# Side-chain substitutions in a minibinder for an actinomycete carrier protein

The target is a carrier domain-containing protein from Actinomycetes, and the sequence used here may be just one domain of it.

Target sequence: MTDTSQPQARESIREFLGRHLSGYDIGDDENLFETGYVNSLFLLQLVVFVEETFGLEVEDGDLRRENFCSVSALTGFVAGKQAAAGAPPQP

The starting design is a 94-residue minibinder: SIPARRRELRRERRGLVKQLRAILRVYRPPHAAFEKTKGQLEAIRDKGVAPEEAQRAIDALEAEFGKFEDKLNVPAEALMDELERVDAAEAALN

Co-folded model of the target and the binder:
Amino acid sequence: MTDTSQPQARESIREFLGRHLSGYDIGDDENLFETGYVNSLFLLQLVVFVEETFGLEVEDGDLRRENFCSVSALTGFVAGKQAAAGAPPQP
Amino acid sequence: SIPARRRELRRERRGLVKQLRAILRVYRPPHAAFEKTKGQLEAIRDKGVAPEEAQRAIDALEAEFGKFEDKLNVPAEALMDELERVDAAEAALN
């Protein structure tokens, strides 16, 4: 994946989640950690996925379930980090 | 006092996050190796020469990596439970 726009980020996120939800069709705003299909390690798997797929750094302050709890939350988190990373440095 | 309790909870949270980061450091190299090997086996399977043998290798790889993940899930679960407790305690100070 070389394009990191928000619609493609959502698609990549849904593809990753599909491998972990055993066919359950998660809603975009549905809380992943309340489905019963994922365990506590899953948050760490999401951190690895986000950093490797989108070339981003998940900082200590970012380690909160609200950033990772749904397709919409993840998409927004990735978009926000991408916008910050794409800003040109200014003197 | 409420401000002192909030500072204590934030300090505890920093310690918990540090431990979660340590689990991530242990997890990343085996996960990267797993993904690479799985991709290579999937390519072999998709070539069609011996797809059942390639699929059996994929299944065995997934089972072995799953055992590794299960071992890491024990401390990860404990840390996430504590993190939720700390975050709930801080929220209750409002």

The site on the target is mostly helical. It runs from polar N39 and S40, across a hydrophobic patch formed by L41, L43, L44, V47 and V48, to acidic E51 and E52. A second stretch, from V58 to R65, offers backbone hydrogen-bonding groups, acidic D60, nonpolar L63 and the basic pair R64 and R65. The binder meets this surface with two helices.

All structures and binding effects described here are computed, and none of these binders has been made or assayed. Each variant is built from, and compared with, the best design so far, called the reference.

## L72F

What happens when binder L72 becomes phenylalanine? Predicted binding is about the same, so the starting design remains the reference. The ring rests against target L41 as the leucine does, while binder N73 loses its hydrogen bonds to the backbone of target S40 and L41. The extra bulk brings no evident benefit.

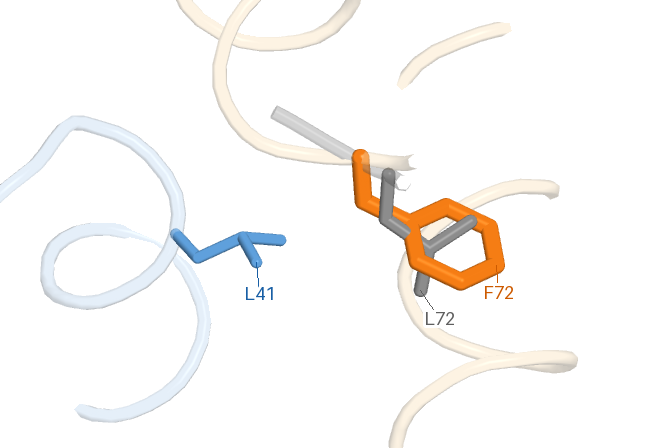
L72F beside target L41, with the old binder laid onto the new pose, the old side chain in gray, the new in orange and the target residue in blue. These views use one predicted model apiece and draw its polar contacts as dashes; the description keeps to bonds found in a majority of the models.

## R13H and E84Q

How does the binder fare with R13H and E84Q together? Predicted binding is weaker, and neither substitution is kept. In the reference, binder R13 hydrogen-bonds to the backbone of target L63 and lies against R64, while binder E84 forms a salt bridge with target R65. The variant cannot be placed reliably on the target, so its contacts are unknown, and either substitution could be responsible.

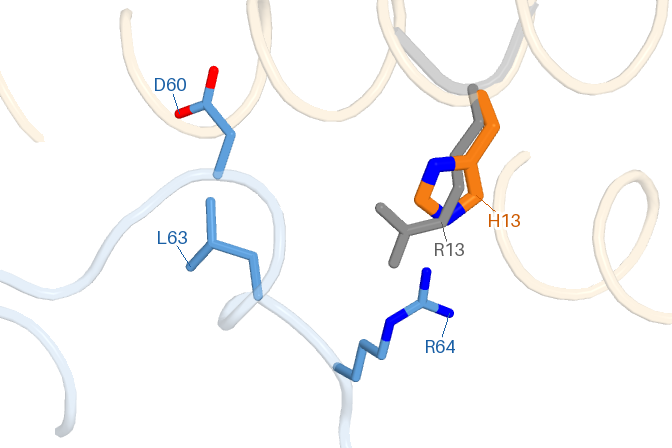
R13H near target D60, L63 and R64, with the variant laid onto the earlier design's pose.

## R21H and I23L

What does pairing R21H with I23L do? It leaves predicted binding roughly unchanged, and the reference stays. Binder R21 forms a salt bridge with target D60, hydrogen-bonds to the backbone of V58 and E59, and touches L63. Histidine keeps the L63 contact and hydrogen-bonds to D60, which may be an adequate replacement. At binder position 23, either side chain meets target L44.

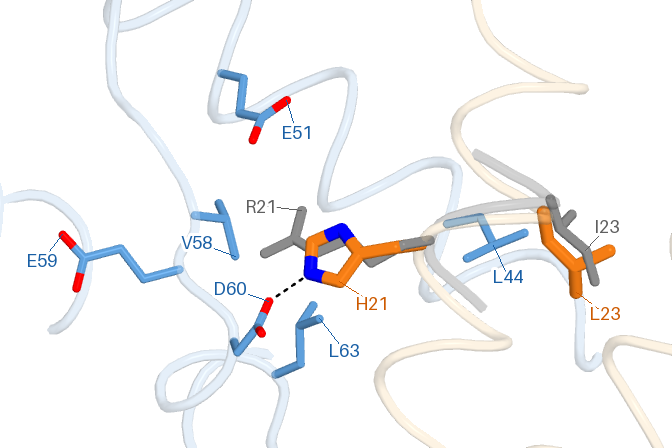
R21H and I23L with target L44, E51, V58, E59, D60 and L63.

## V17R

What is the effect of replacing binder V17 with arginine? The variant has weaker predicted binding and is set aside. Both side chains contact target D60, but the arginine forms no salt bridge there and brings its positive charge close to target R64. Binder R13 also loses its hydrogen bond to the target L63 backbone. Repulsion and local rearrangement plausibly outweigh the new packing by binder L20, L24 and Y27.

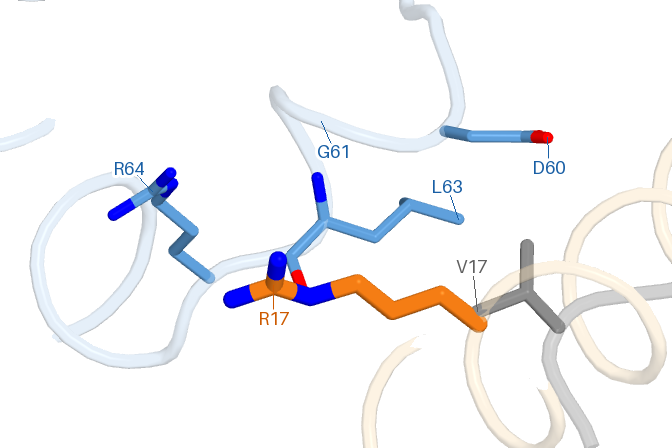
V17R among target D60, G61, L63 and R64.

## R21I

How does isoleucine do in place of binder R21? Predicted binding weakens, so arginine stays. An isoleucine side chain cannot reproduce the salt bridge to target D60 or the hydrogen bonds to the target backbone. The model gives no dependable arrangement for this complex, so any structural explanation is tentative.

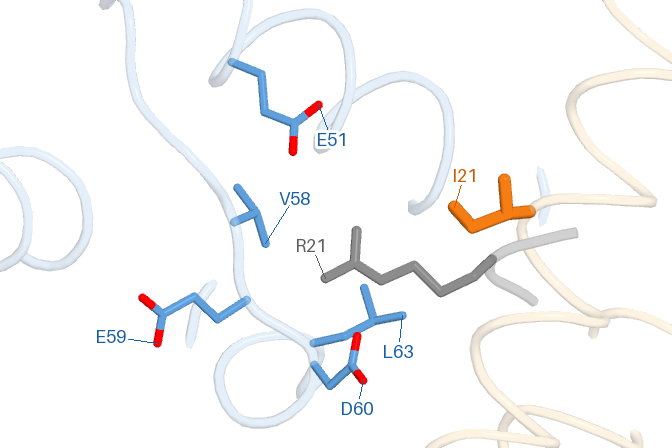
R21I with target E51, V58, E59, D60 and L63.

## R21K

And if binder R21 becomes lysine? Predicted binding holds about level, leaving the reference as it is. Lysine retains the salt bridge with target D60 but gives up the backbone hydrogen bonds and the L63 contact. Elsewhere, binder Y27 gains a hydrogen bond to target Q45. Arginine's full network appears dispensable here.

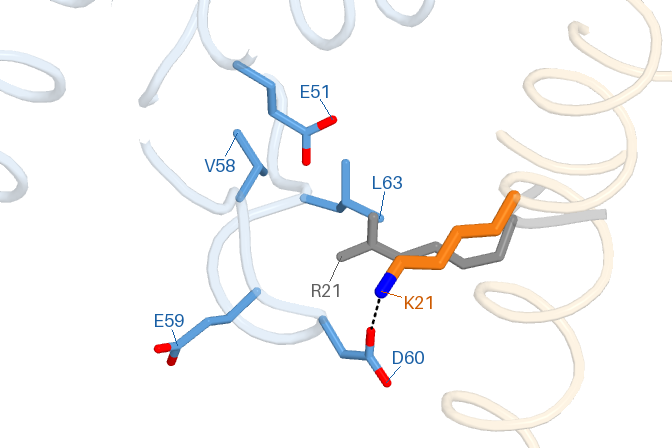
R21K near target E51, V58, E59, D60 and L63.

## R21V

What comes of valine at binder position 21? The result is weaker predicted binding, and R21V is dropped. Valine only grazes target D60, and binder N73 loses its hydrogen bond to the target S40 backbone. Together with R21I, this suggests that nonpolar, beta-branched side chains suit the position poorly, perhaps because they lack both reach and a polar group.

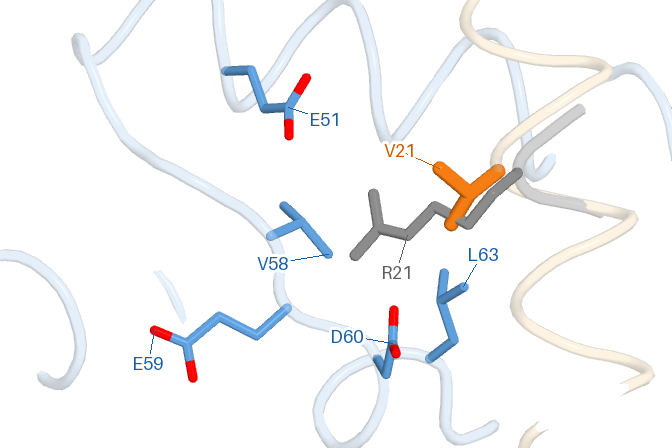
R21V alongside target E51, V58, E59, D60 and L63.

## R21Y and E77T

Where does combining R21Y with E77T leave the design? Predicted binding is similar to that of the reference, which is retained. Tyrosine trades arginine's contacts for packing against target V47, while threonine at binder position 77 scarcely reaches target S40. The long aromatic side chain may compensate by finding a different partner, though the pair does not separate the effects.

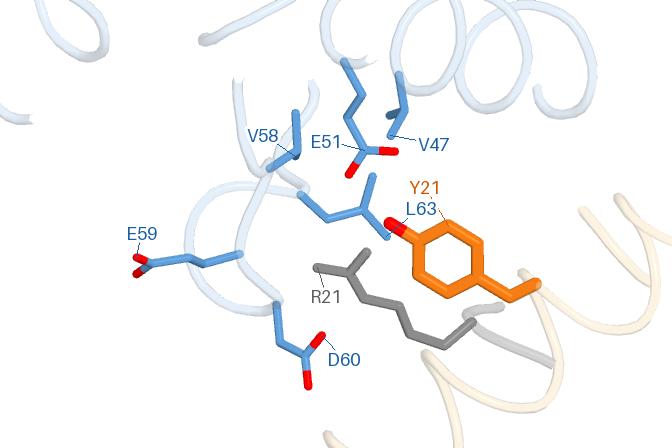
R21Y with target V47, E51, V58, E59, D60 and L63.

## R21K and L83D

What if R21K comes with L83D? This pair weakens predicted binding and is not carried forward. Binder K21 still forms a salt bridge with target D60, and since R21K alone changes little, L83D is the likely cause. Binder position 83 only brushes target L63 before and after, and binder R28 loses contact with target V48. A charge beside nonpolar L63 may be costly, but the contacts do not settle it.

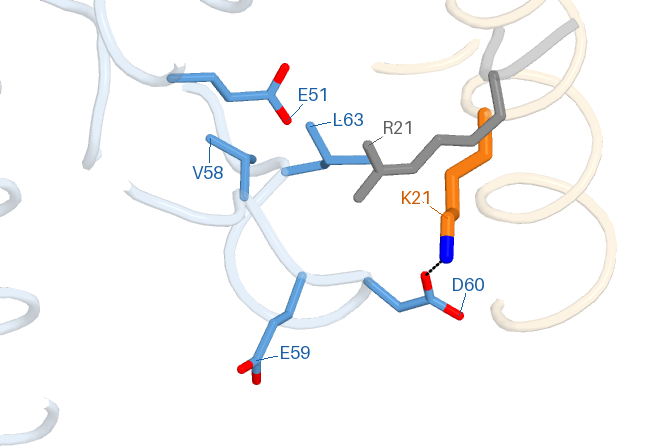
R21K in the paired variant, near target E51, V58, D60 and L63.

## E77D and D87N

How do E77D and D87N act together? Predicted binding is far stronger, and this variant becomes the reference. Where binder E77 simply rests against target S40, the shorter aspartate hydrogen-bonds to both its side chain and its backbone. Binder N87 settles against target R64, which the old aspartate hardly reaches.

The changes spread. Binder D81 gains a salt bridge with target R65, and binder E84 a hydrogen bond to that residue's backbone. Binder R21 switches its salt bridge from target D60 to E51, while binder R13 and N73 lose backbone hydrogen bonds to target L63 and S40, respectively. A better polar fit around S40 and R65 could explain the gain, but neither substitution can be credited alone.

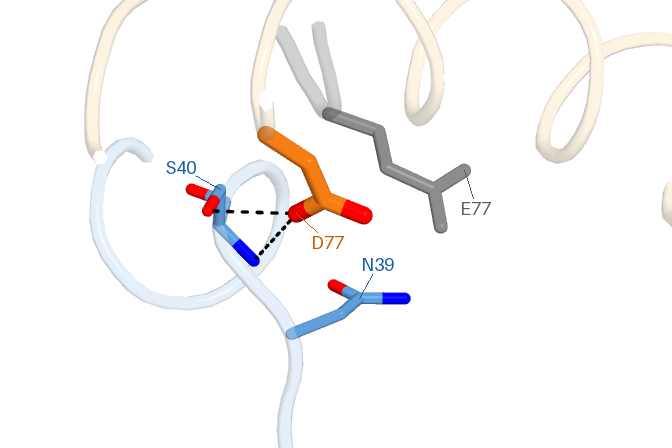
E77D beside target N39 and S40.

## R13Y and R21K

What do R13Y and R21K do to this new reference? They make predicted binding far weaker, and both are discarded. Binder R13 lies against target D60 and G61, whereas tyrosine contacts only D60. Binder K21 keeps the salt bridge to target E51 but lacks arginine's hydrogen bond to the V58 backbone. Binder M80, D81 and E84 all lose interactions with target R65. The earlier tolerance of lysine points toward R13Y, although position 21 has since changed partners.

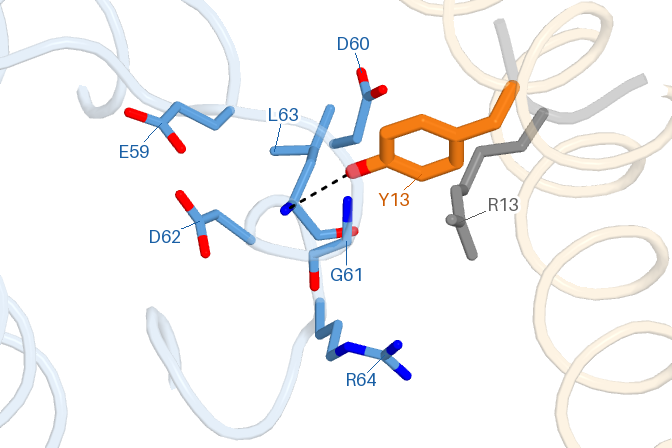
R13Y with the target stretch from E59 to R64.

## R13H

What does R13H do by itself? Predicted binding is again far weaker, so R13 is retained. Histidine makes only marginal contact with target D60 and G61. Binder D81 loses its salt bridge to target R65, and binder E84 its hydrogen bond to the R65 backbone. Despite sitting near the like charge of target R64, the long arginine seems to support a pose in which the binder's second helix engages R65.

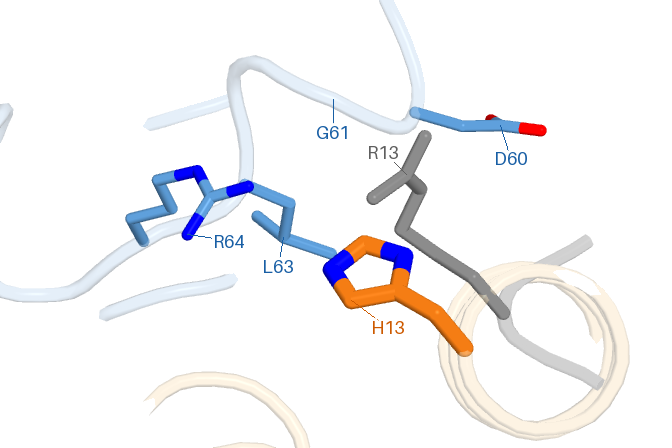
R13H next to target D60, G61, L63 and R64.

## Y27H

How does the design respond when binder Y27 becomes histidine? Predicted binding is stronger, and Y27H joins the reference. Either ring sits against target L41 and Q45, so the differences lie elsewhere. Binder I23 now contacts target L44, binder A76 meets target S40, and binder N73 regains its hydrogen bond to the S40 backbone. The smaller ring may let both helices seat more closely.

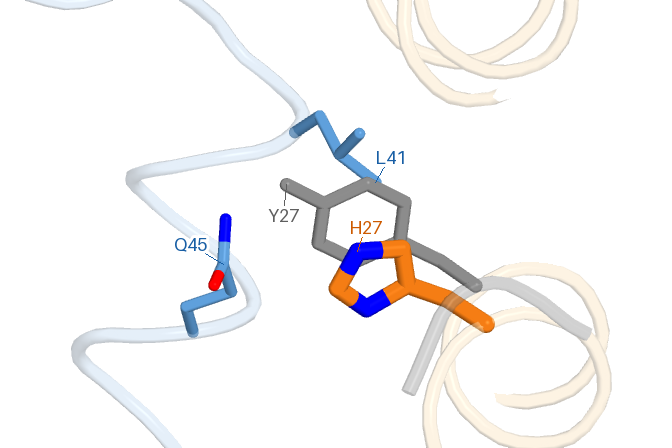
Y27H beside target L41 and Q45.

## L24E

What follows from changing binder L24 to glutamate? The substitution strengthens predicted binding and is carried forward. Glutamate lies against target L44 and V48 just as leucine does, presumably through the nonpolar part of its side chain. No new salt bridge or hydrogen bond appears, so the contacts leave this gain unexplained.

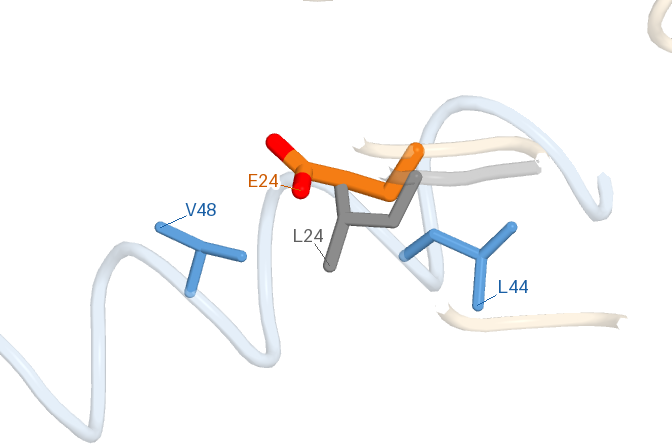
L24E with target L44 and V48.

## D77E

What happens if binder D77 returns to glutamate? Predicted binding is essentially unchanged, and the reference keeps D77. Aspartate hydrogen-bonds to target S40, and glutamate now does too, while also reaching the S40 backbone and forming a salt bridge with target R65. Either acid therefore serves in this setting. That hints at a role for D87N in the earlier paired gain, though the intervening substitutions prevent a firm conclusion.

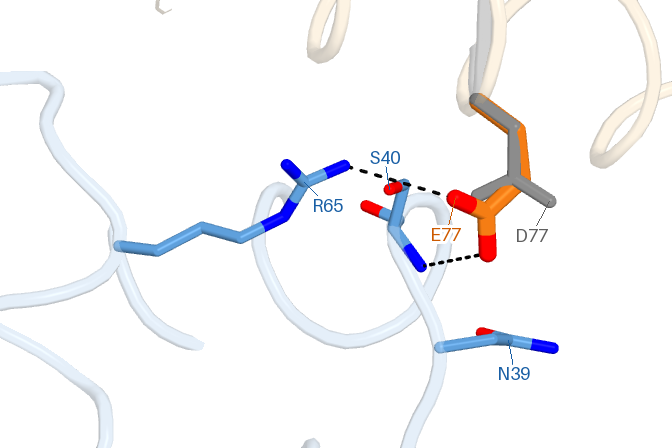
D77E near target N39, S40 and R65.

## L72Y

How does tyrosine compare with leucine at binder position 72? With L72Y, predicted binding is weaker, so leucine stays. Tyrosine still touches target L41, but binder I23, H27 and E69 lose their packing against target L44, Q45 and L41, respectively. Since phenylalanine is tolerated in the starting design, ring size alone is an incomplete explanation. The added hydroxyl or the altered surroundings may matter.

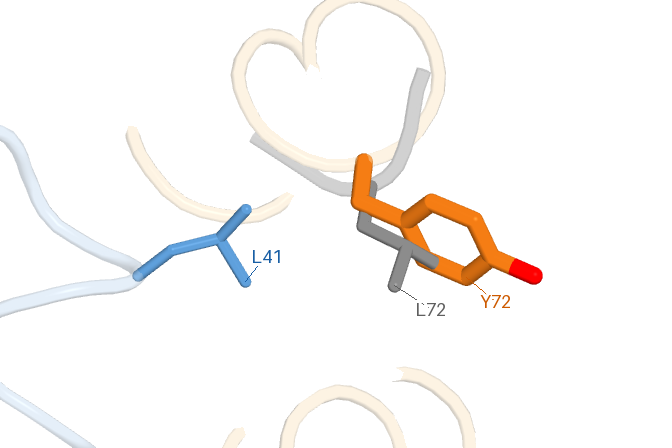
L72Y beside target L41.

## The design with L24E, Y27H, E77D and D87N

The best design overall carries L24E, Y27H, E77D and D87N, and its predicted binding is far stronger than that of the starting design. Its interface is modelled with confidence.

Final sequence: SIPARRRELRRERRGLVKQLRAIERVHRPPHAAFEKTKGQLEAIRDKGVAPEEAQRAIDALEAEFGKFEDKLNVPADALMDELERVNAAEAALN

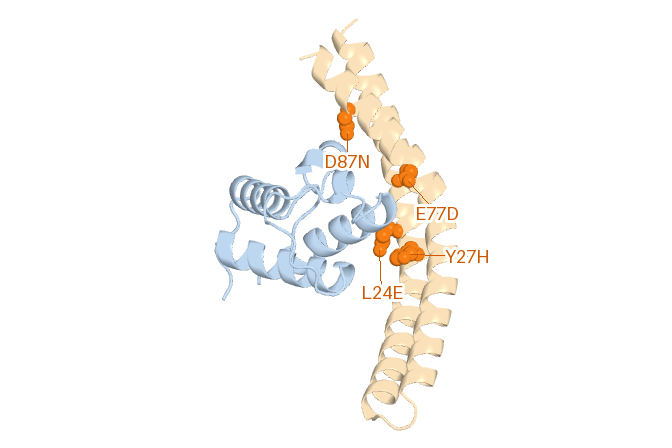
The whole final complex, with the target in pale blue, the binder in pale orange and the side chains that differ from the start as orange spheres.

## What this target wants from a binder

The predictions favor a binder that covers the hydrophobic patch and secures its edges with polar contacts. Binder L20, I23 and E24 gather around target L44, while binder H27, E69, L72 and N73 surround target L41. Histidine is preferred to tyrosine at position 27 and glutamate to leucine at 24, and leucine is sufficient at 72.

On the binder's second helix, the favored arrangement has N73 and an acid at position 77 hydrogen-bonding to target S40. Binder M80, D81 and E84 engage target R65, and neutral N87 meets target R64 and the L63 backbone. On the first helix, the predictions favor keeping arginine at 13, against target D60 and G61, with binder R21 and R28 supplying positive partners for target E51 and E52.

The models argue against histidine at binder position 13, arginine at 17, valine or isoleucine at 21, and tyrosine at 72. Tyrosine at 13 and aspartate at 83 are also suspect, though each appears only in a pair. The largest predicted losses both coincide with broken contacts at target R65, so that network deserves checking even when a substitution sits on the other helix.